# Minibinder variants against a Delftia BLUF domain-containing protein

The target was a BLUF domain-containing protein from Delftia. Its site spanned a helical surface, neighbouring strands and adjoining loops, and the binder was a 73-residue minibinder that faced it with two helices.

Target sequence: MRENSLECFLYHSQLAPGADTTCIAGIIKAARTFNWSAGITGMLVFDGERFFQYVEGPPEQLALLVESISRDERHINFTPLFPQARLDQRRFAKWSMAYVIVEDTEPLGTISELKGPGALDKLQELLPLLDAQ

Starting binder sequence: SREENLLKIIFSLWEFAERTGLGSSPENLPVFDEALVKLAEGKITEDEFKQRLKGKVNEDLLKEAVEIFRAMQ

A model of the two together, with the target as the first chain:
């Protein structure tokens, strides 16, 4: 594996007022095409109010994705939990994107206030479907 | 809610597709995703969904995806 070829990013956001699930599905559909070709993997969590997304991949492609996400009007309160950071190996090597719905928003609300890589570790502890391969 | 239920359907089908490889090629991913979202939204029927993907994806896996969709209705 090439050294220093991977970075990662974690953010949360909220569905914008007036946006509906067809808008969200459209965002994710476009992202799936980009992520596949760009070598981006990760996890997207929705709890009924908030999105949490972790993404990992080649630094330039990840930066393009992060910029695109940050400008998307279909969500609000875009909040990075840490800046785009170096990653030694992928956490989601078997998936292009793991999709998770959670029914309880309270634990995710607590995580939304954390900063740094520990926020990702805490999020993964709460999600029963995560396989960090 | 209706919105949450729609996302549950879409996420469940995308999870199945990721696990099985259904629609996982550069040329077919956009076609698969468009049809899947329209099916979940009720904008196309199960028959139309299958017809759009005929010859583009594994048909046994496609039938399983339709069964997952039905189970969530």
């Amino acid at each position: 594996m090439r050294e220093n070829s991977l970075e990662c990013f974690l953010y949360h956001s909220q569905l914008a007022p007036g946006a509906d699930t067809t808008c969200i599905a459209g965002i994710i559909k476009a992202a799936r095409t980009f992520n596949w070709s760009a070598g981006i993997t990760g996890m997207l969590v929705f709890d009924g109010e908030r999105f949490f997304q972790y993404v990992e991949g080649p630094p330039e492609q990840l930066a393009l994705l992060v910029e695109s996400i940050s400008r998307d009007e279909r969500h609000i309160n875009f909040t990075p939990l840490f800046p785009q950071a170096r990653l030694d190996q992928r956490r989601f090597a078997k998936w292009s994107m793991a999709y998770v719905i959670v029914e309880d928003t309270e634990p995710l609300g607590t995580i939304s206030e954390l900063k740094g890589p520990g926020a990702l570790d805490k999020l993964q502890e709460l999600l029963p479907l995560l396989d960090a391969q | 809610s209706r919105e949450e239920n729609l996302l549950k359907i879409i996420f469940s089908l995308w999870e199945f597709a990721e696990r099985t490889g259904l629609g996982s090629s550069p040329e077919n991913l956009p076609v698969f995703d468009e049809a899947l979202v329209k099916l979940a939204e009720g904008k196309i029927t199960e028959d139309e969904f299958k017809q759009r993907l005929k010859g583009k994806v594994n048909e046994d896996l496609l039938k399983e995806a339709v069964e997952i969709f039905r189970a969530m209705q």

All structures and binding outcomes came from computed models of the complex, not from measurement. Each mutant was made from the best design so far, called the baseline, and compared with it. Replacements were always in the binder and were carried forward only when they improved on the baseline.

## The start of helix 1 and the face of helix 2

The mutant with L to A at position 6 was predicted to perform on par with the baseline. Leucine had rested against target T21, whereas the shorter alanine made no lasting target contact. This suggested that the contact contributed little.

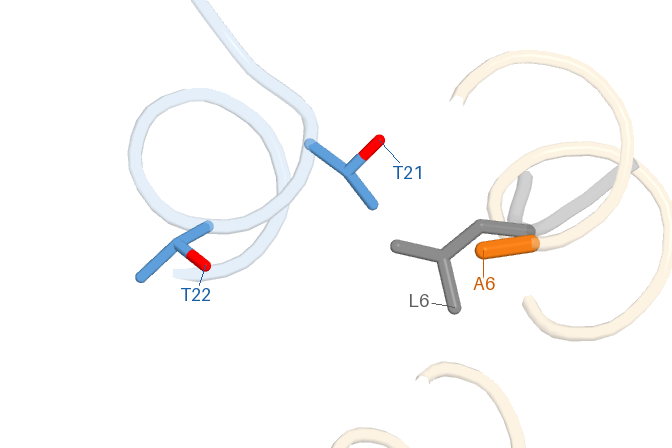
L to A at position 6, with the old side chain in gray, the new one in orange and target T21 and T22 in blue. These views use one predicted model apiece and draw its polar contacts as dashes; the text follows the consensus of the predictions, so the two can differ.

With K to R at position 8, engagement with the target was expected to be preserved. Like lysine, arginine lay against target I101 and formed a salt bridge with target E103. Both offer a long stem and a positive tip, which apparently made them interchangeable here.

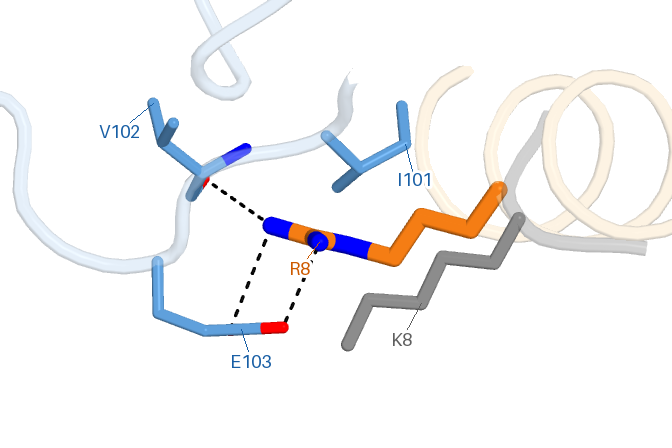
K to R at position 8, beside target I101, V102 and E103.

As a result of L to F at position 7 and E to Q at position 34, predicted affinity decreased. The helix 1 leucine had nestled against target I24 and F46, while the helix 2 glutamate had only grazed target K29. The mutant could not be placed reliably on the target. A rigid ring may have crowded the leucine's spot, but that effect could not be separated from the loss of charge at position 34.

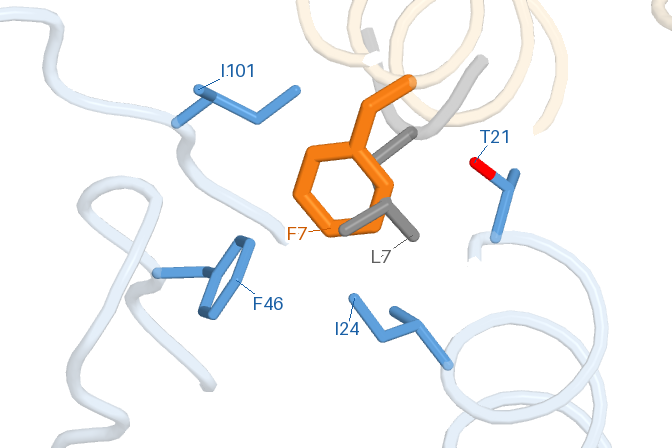
L to F at position 7, among target T21, I24, F46 and I101.

The mutant with L to Y at position 6 performed about as well as the baseline in the models. Tyrosine reached beyond target T21 to T22 and A25, and binder R19 gained a contact with target W95. The extra contacts brought no clear benefit, and together with the alanine result this pointed to a tolerant position.

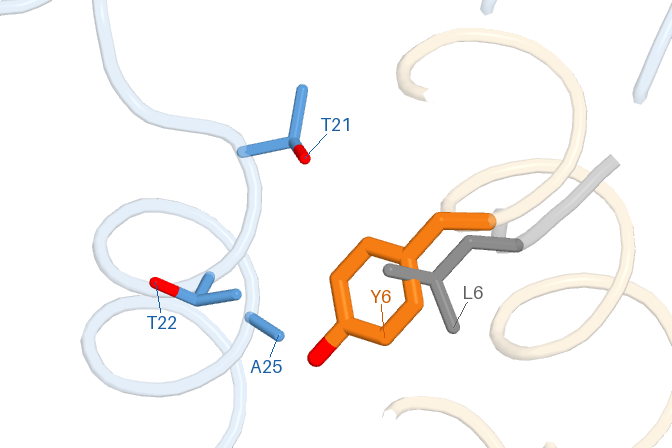
L to Y at position 6, beside target T21, T22 and A25.

With L to Y at position 29 and E to T at position 34, predicted affinity toward the target fell. In the baseline, these helix 2 residues had leaned on target R32 and brushed target K29, respectively. No dependable model of the new contacts emerged. Tyrosine's bulk or threonine's poorer fit to a helix could have been responsible.

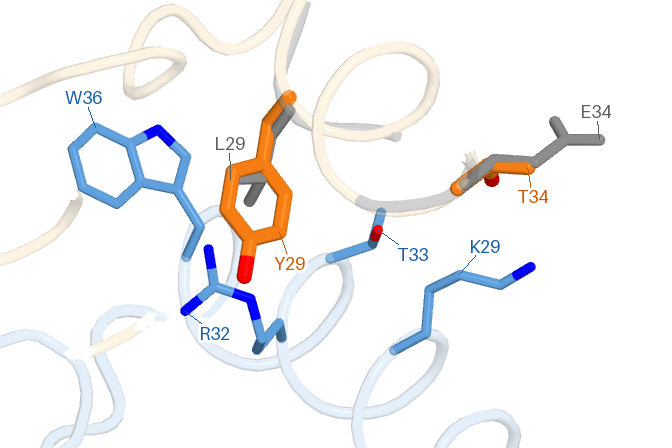
L to Y at position 29 and E to T at position 34, laid onto the baseline's pose near target K29, R32, T33 and W36.

The mutant with L to Q at position 7 was predicted to perform worse than the baseline. Its position on the target was uncertain, but a polar amide would be a poor partner for target I24 and F46, the nonpolar residues that leucine had covered. Along with the earlier phenylalanine mutant, this suggested that the site preferred a hydrophobic side chain of moderate size.

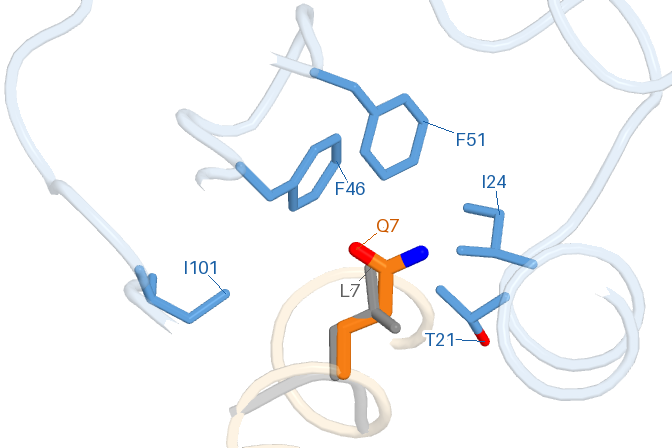
L to Q at position 7, laid onto the baseline's pose among target I24, F46, F51 and I101.

With L to K at position 29 and D to A at position 33, engagement was expected to be severely impaired. Both original residues had touched target R32, and the aspartate had also formed a salt bridge with it and lain against target K29. The models gave no trustworthy arrangement for the mutant. Removing a negative charge and adding a positive one beside this basic patch was a plausible cause, although neither replacement was tested alone.

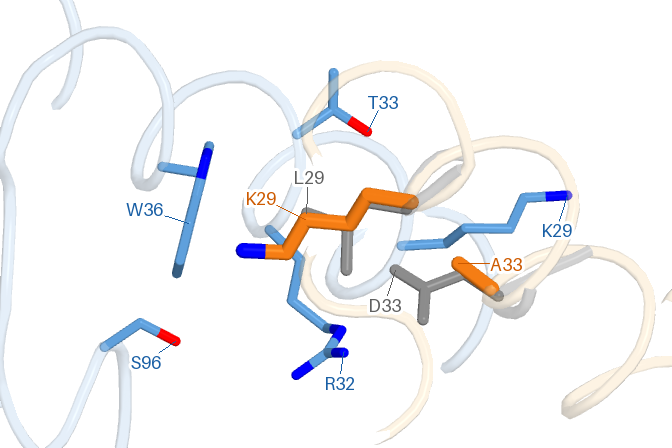
L to K at position 29 and D to A at position 33, laid onto the baseline's pose near target K29, R32, T33 and W36.

After P to M at position 26, predicted affinity held. Proline, early in helix 2, had sat against target W36. Methionine kept that contact and extended to target S37, so either nonpolar side chain seemed able to cover the tryptophan.

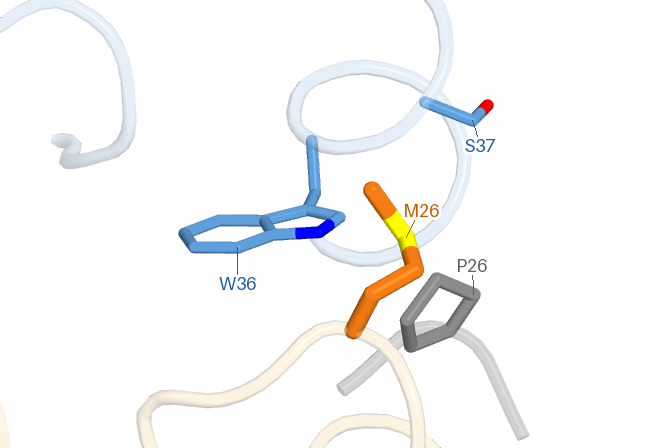
P to M at position 26, beside target W36 and S37.

## The central interface and its flanks

The mutant with F to Y at position 11 performed worse than the baseline in the models. From helix 1, phenylalanine had reached into a hydrophobic cluster of target I28, L44, F46, Y99 and I101. The tyrosine mutant had no reliable placement. Its added hydroxyl may have lacked room or a hydrogen-bonding partner in those surroundings.

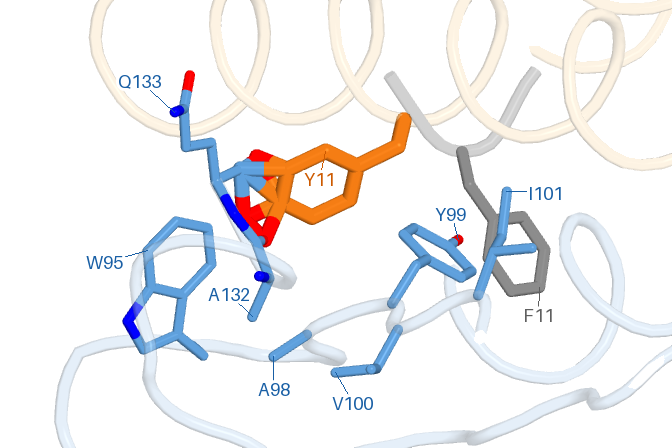
F to Y at position 11, near target W95, A98, Y99, V100 and I101.

As a result of E to N at position 15, the binder gained predicted affinity toward the target. Glutamate had only skimmed target W95 from helix 1, whereas asparagine lay against target Y99 and hydrogen-bonded to its backbone. The short, neutral amide can both donate and accept hydrogen bonds, which probably suited it to this target strand. This mutant became the baseline.

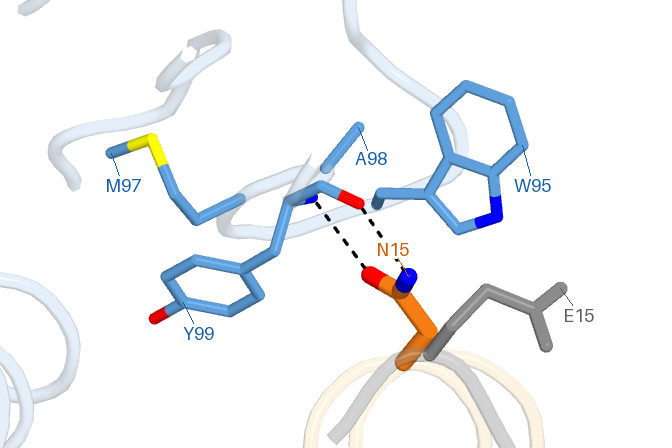
E to N at position 15, beside target W95, M97, A98 and Y99.

The mutant with D to E at position 33 was predicted to perform far worse than the new baseline. Aspartate had fitted against target K29 and R32, pairing its charge with the arginine, and the glutamate version could not be positioned with confidence. Since the charge was unchanged, the extra methylene may have pushed the carboxylate out of place.

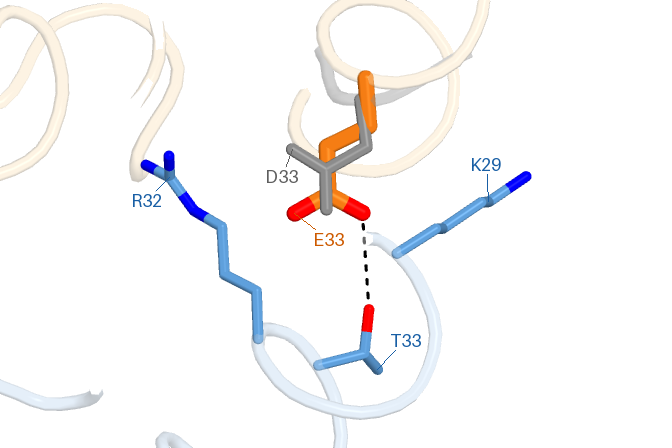
D to E at position 33, beside target K29, R32 and T33.

With E to A at position 3 and L to D at position 29, engagement was expected to be impaired. Glutamate had touched target T21 while lying near the like charge of target D20. Alanine removed that pairing, and its backbone hydrogen-bonded to T21. Aspartate, however, lost leucine's contacts with target R32 and W36, and binder E18 no longer rested on target S96. The lost packing seemed the likelier cause, though the two replacements were not separated.

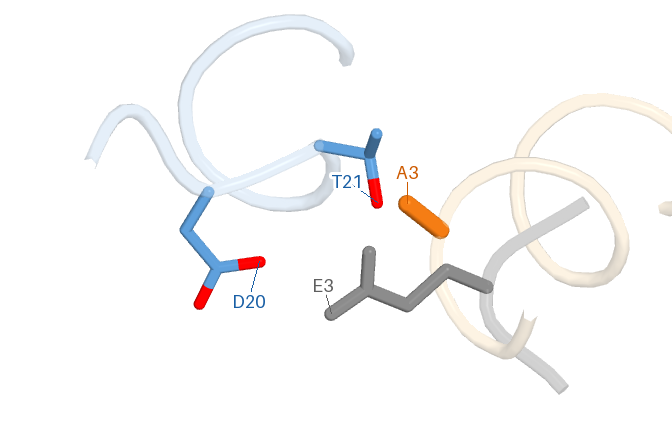
E to A at position 3, beside target D20 and T21.

As a result of G to V at position 23, predicted affinity increased. Glycine, in the loop between helices 1 and 2, had made no stable target contact. Valine settled against target W36, and farther away the backbone of binder E3 gained a hydrogen bond to target T21. Added nonpolar cover for the tryptophan ring probably explained the improvement. The replacement joined N15 in the baseline.

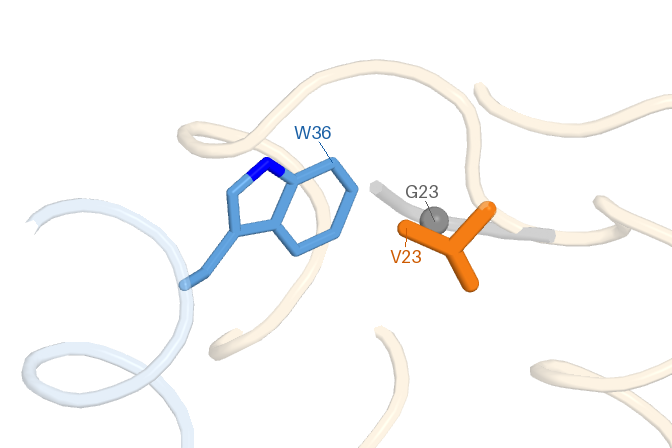
G to V at position 23, beside target W36.

The mutant with E to M at position 4 and E to D at position 18 performed better than the baseline in the models. Glutamate at position 4 had scarcely reached target G48 and I101, while methionine laid its nonpolar chain against target F46 and G48. Farther along helix 1, binder E18 had touched target W95 and S96 and hydrogen-bonded to the S96 backbone. Aspartate stayed against S96 but exchanged the other contacts for a salt bridge with target R32, one that E18 had also made in the starting design.

Binder L6 also lost its contact with target T21. Either the new packing or the charge pairing could have helped, and both replacements were carried into the baseline.

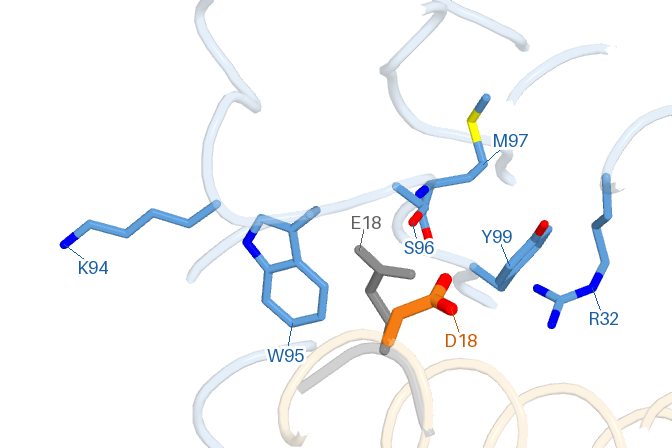
E to D at position 18, near target R32, W95, S96 and M97.

With F to K at position 11, a great deal of predicted affinity was lost. Phenylalanine had contacted target I28, Y99, V100 and I101 in this baseline, and lysine kept only Y99. Binder N15 and D18 lost their packing against target Y99 and S96, respectively, although binder K8 gained packing against target E103. As with tyrosine, a polar group appeared ill suited to this hydrophobic cluster.

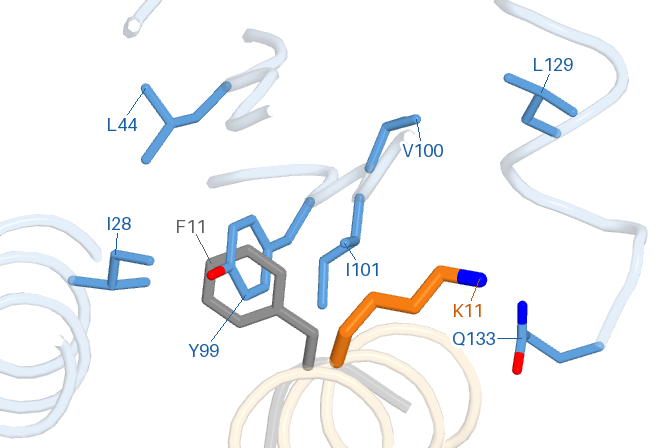
F to K at position 11, among target I28, L44, Y99, V100 and I101.

The mutant with D to S at position 33 was predicted to perform far worse than the baseline. Serine still touched target K29 but lost both the packing and the salt bridge with target R32. Binder L7, W14 and V23 also parted from target I101, K29 and W36, respectively, and new contacts from binder L6, K8 and F11 did not compensate. Taken with the glutamate result, this implied that position 33 needed both aspartate's charge and its length.

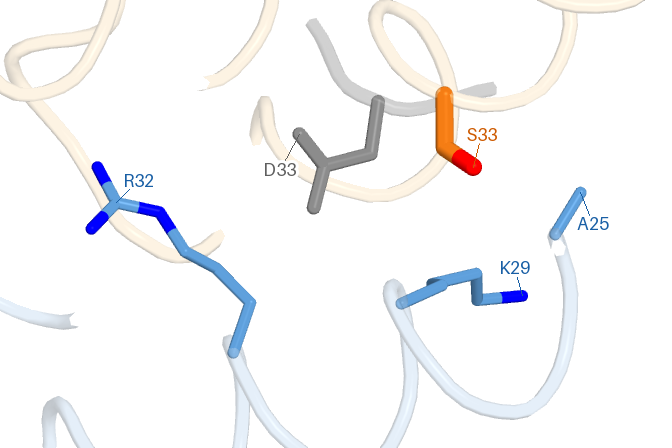
D to S at position 33, beside target A25, K29 and R32.

## The ends of helix 1 and the start of helix 2

With R to V at position 19 and P to I at position 26, engagement was expected to be greatly impaired. Arginine had lain against target W95 and proline against target W36, and the mutant's own contacts could not be modelled reliably. Beta-branched side chains may have fitted these helix ends poorly. Position 26 had accepted methionine earlier, but that did not show it would accept isoleucine, so the cause remained open.

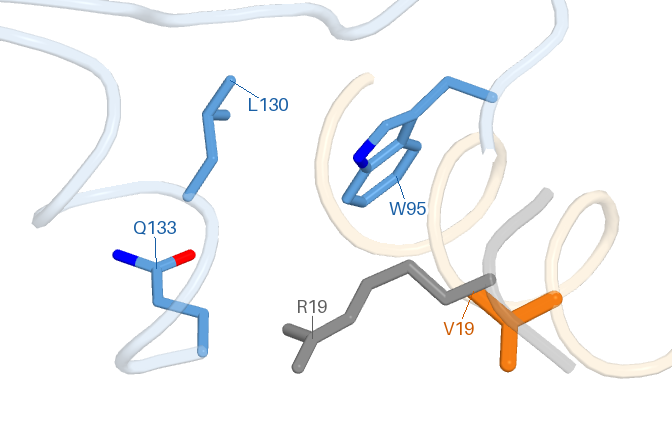
R to V at position 19, near target W95, L130 and Q133.

After E to Q at position 3, predicted affinity stayed about the same. Glutamate had made only glancing contact with target T21 in this baseline, while glutamine rested against both target D20 and T21. Losing the negative charge may have allowed a closer approach to the aspartate, but it gave no clear advantage.

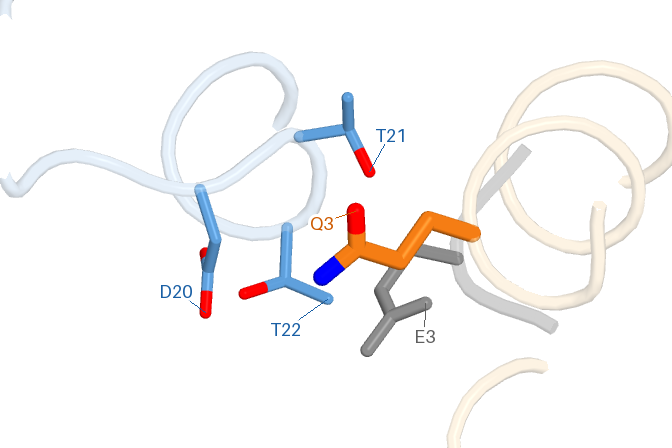
E to Q at position 3, beside target D20, T21 and T22.

The mutant with N to Q at position 5 performed on par with the baseline in the models. Neither amide made a persistent target contact, which was consistent with the unchanged outcome. Binder D18 gained a hydrogen bond to the backbone of target M97, without evident benefit.

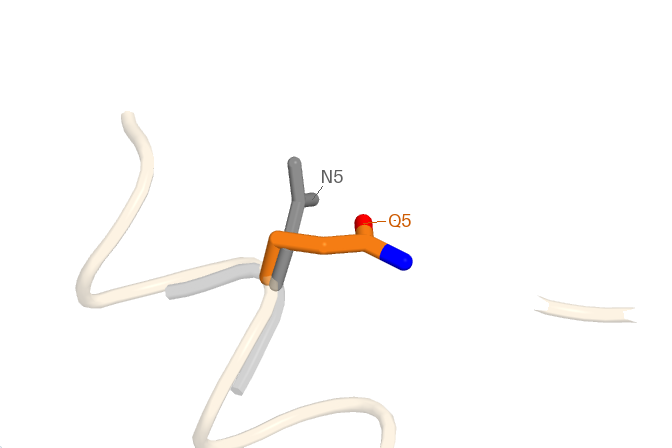
N to Q at position 5, with no target residue close enough to be drawn.

## The whole interface

The best design combined E to M at position 4, E to N at position 15, E to D at position 18 and G to V at position 23. It was predicted to engage the target far better than the starting binder, and its interface was modelled with confidence.

Final binder sequence: SREMNLLKIIFSLWNFADRTGLVSSPENLPVFDEALVKLAEGKITEDEFKQRLKGKVNEDLLKEAVEIFRAMQ

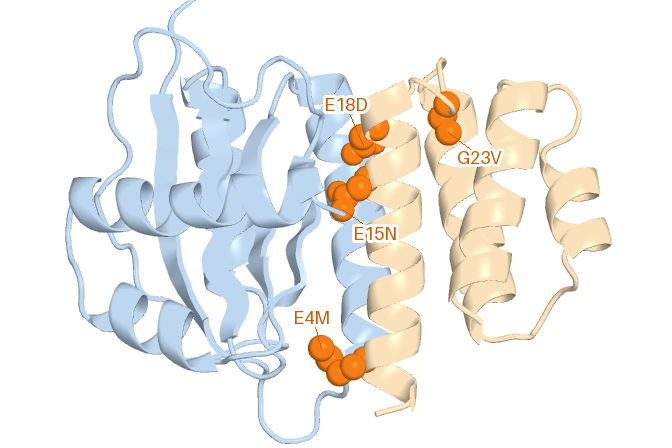
The final complex, with the target in pale blue, the binder in pale orange and the side chains that differ from the start as orange spheres.

The predictions favored a nonpolar face on helix 1, with binder L7 against target I24, F46 and I101, and binder F11 among target I28, Y99, V100 and I101. Binder M4, introduced only alongside D18, extended this face to target G48. Binder W14, which was never replaced, spanned target I28, K29, R32 and Y99.

Around that face, the models favored short polar side chains: aspartate at position 33 for target R32, which binder D18 also paired with, and asparagine at position 15 for the backbone of target Y99. They also favored nonpolar cover for target W36, supplied by binder V23, P26 and L29. Positions 3, 5 and 6 tolerated the single replacements tried, and position 8 accepted either lysine or arginine.

The predictions argued against polar or charged groups at positions 7 and 11, and against lengthening or neutralizing binder D33. On the less direct evidence of paired replacements, they also favored avoiding a ring at position 7, keeping leucine at position 29, and not combining valine at position 19 with isoleucine at position 26.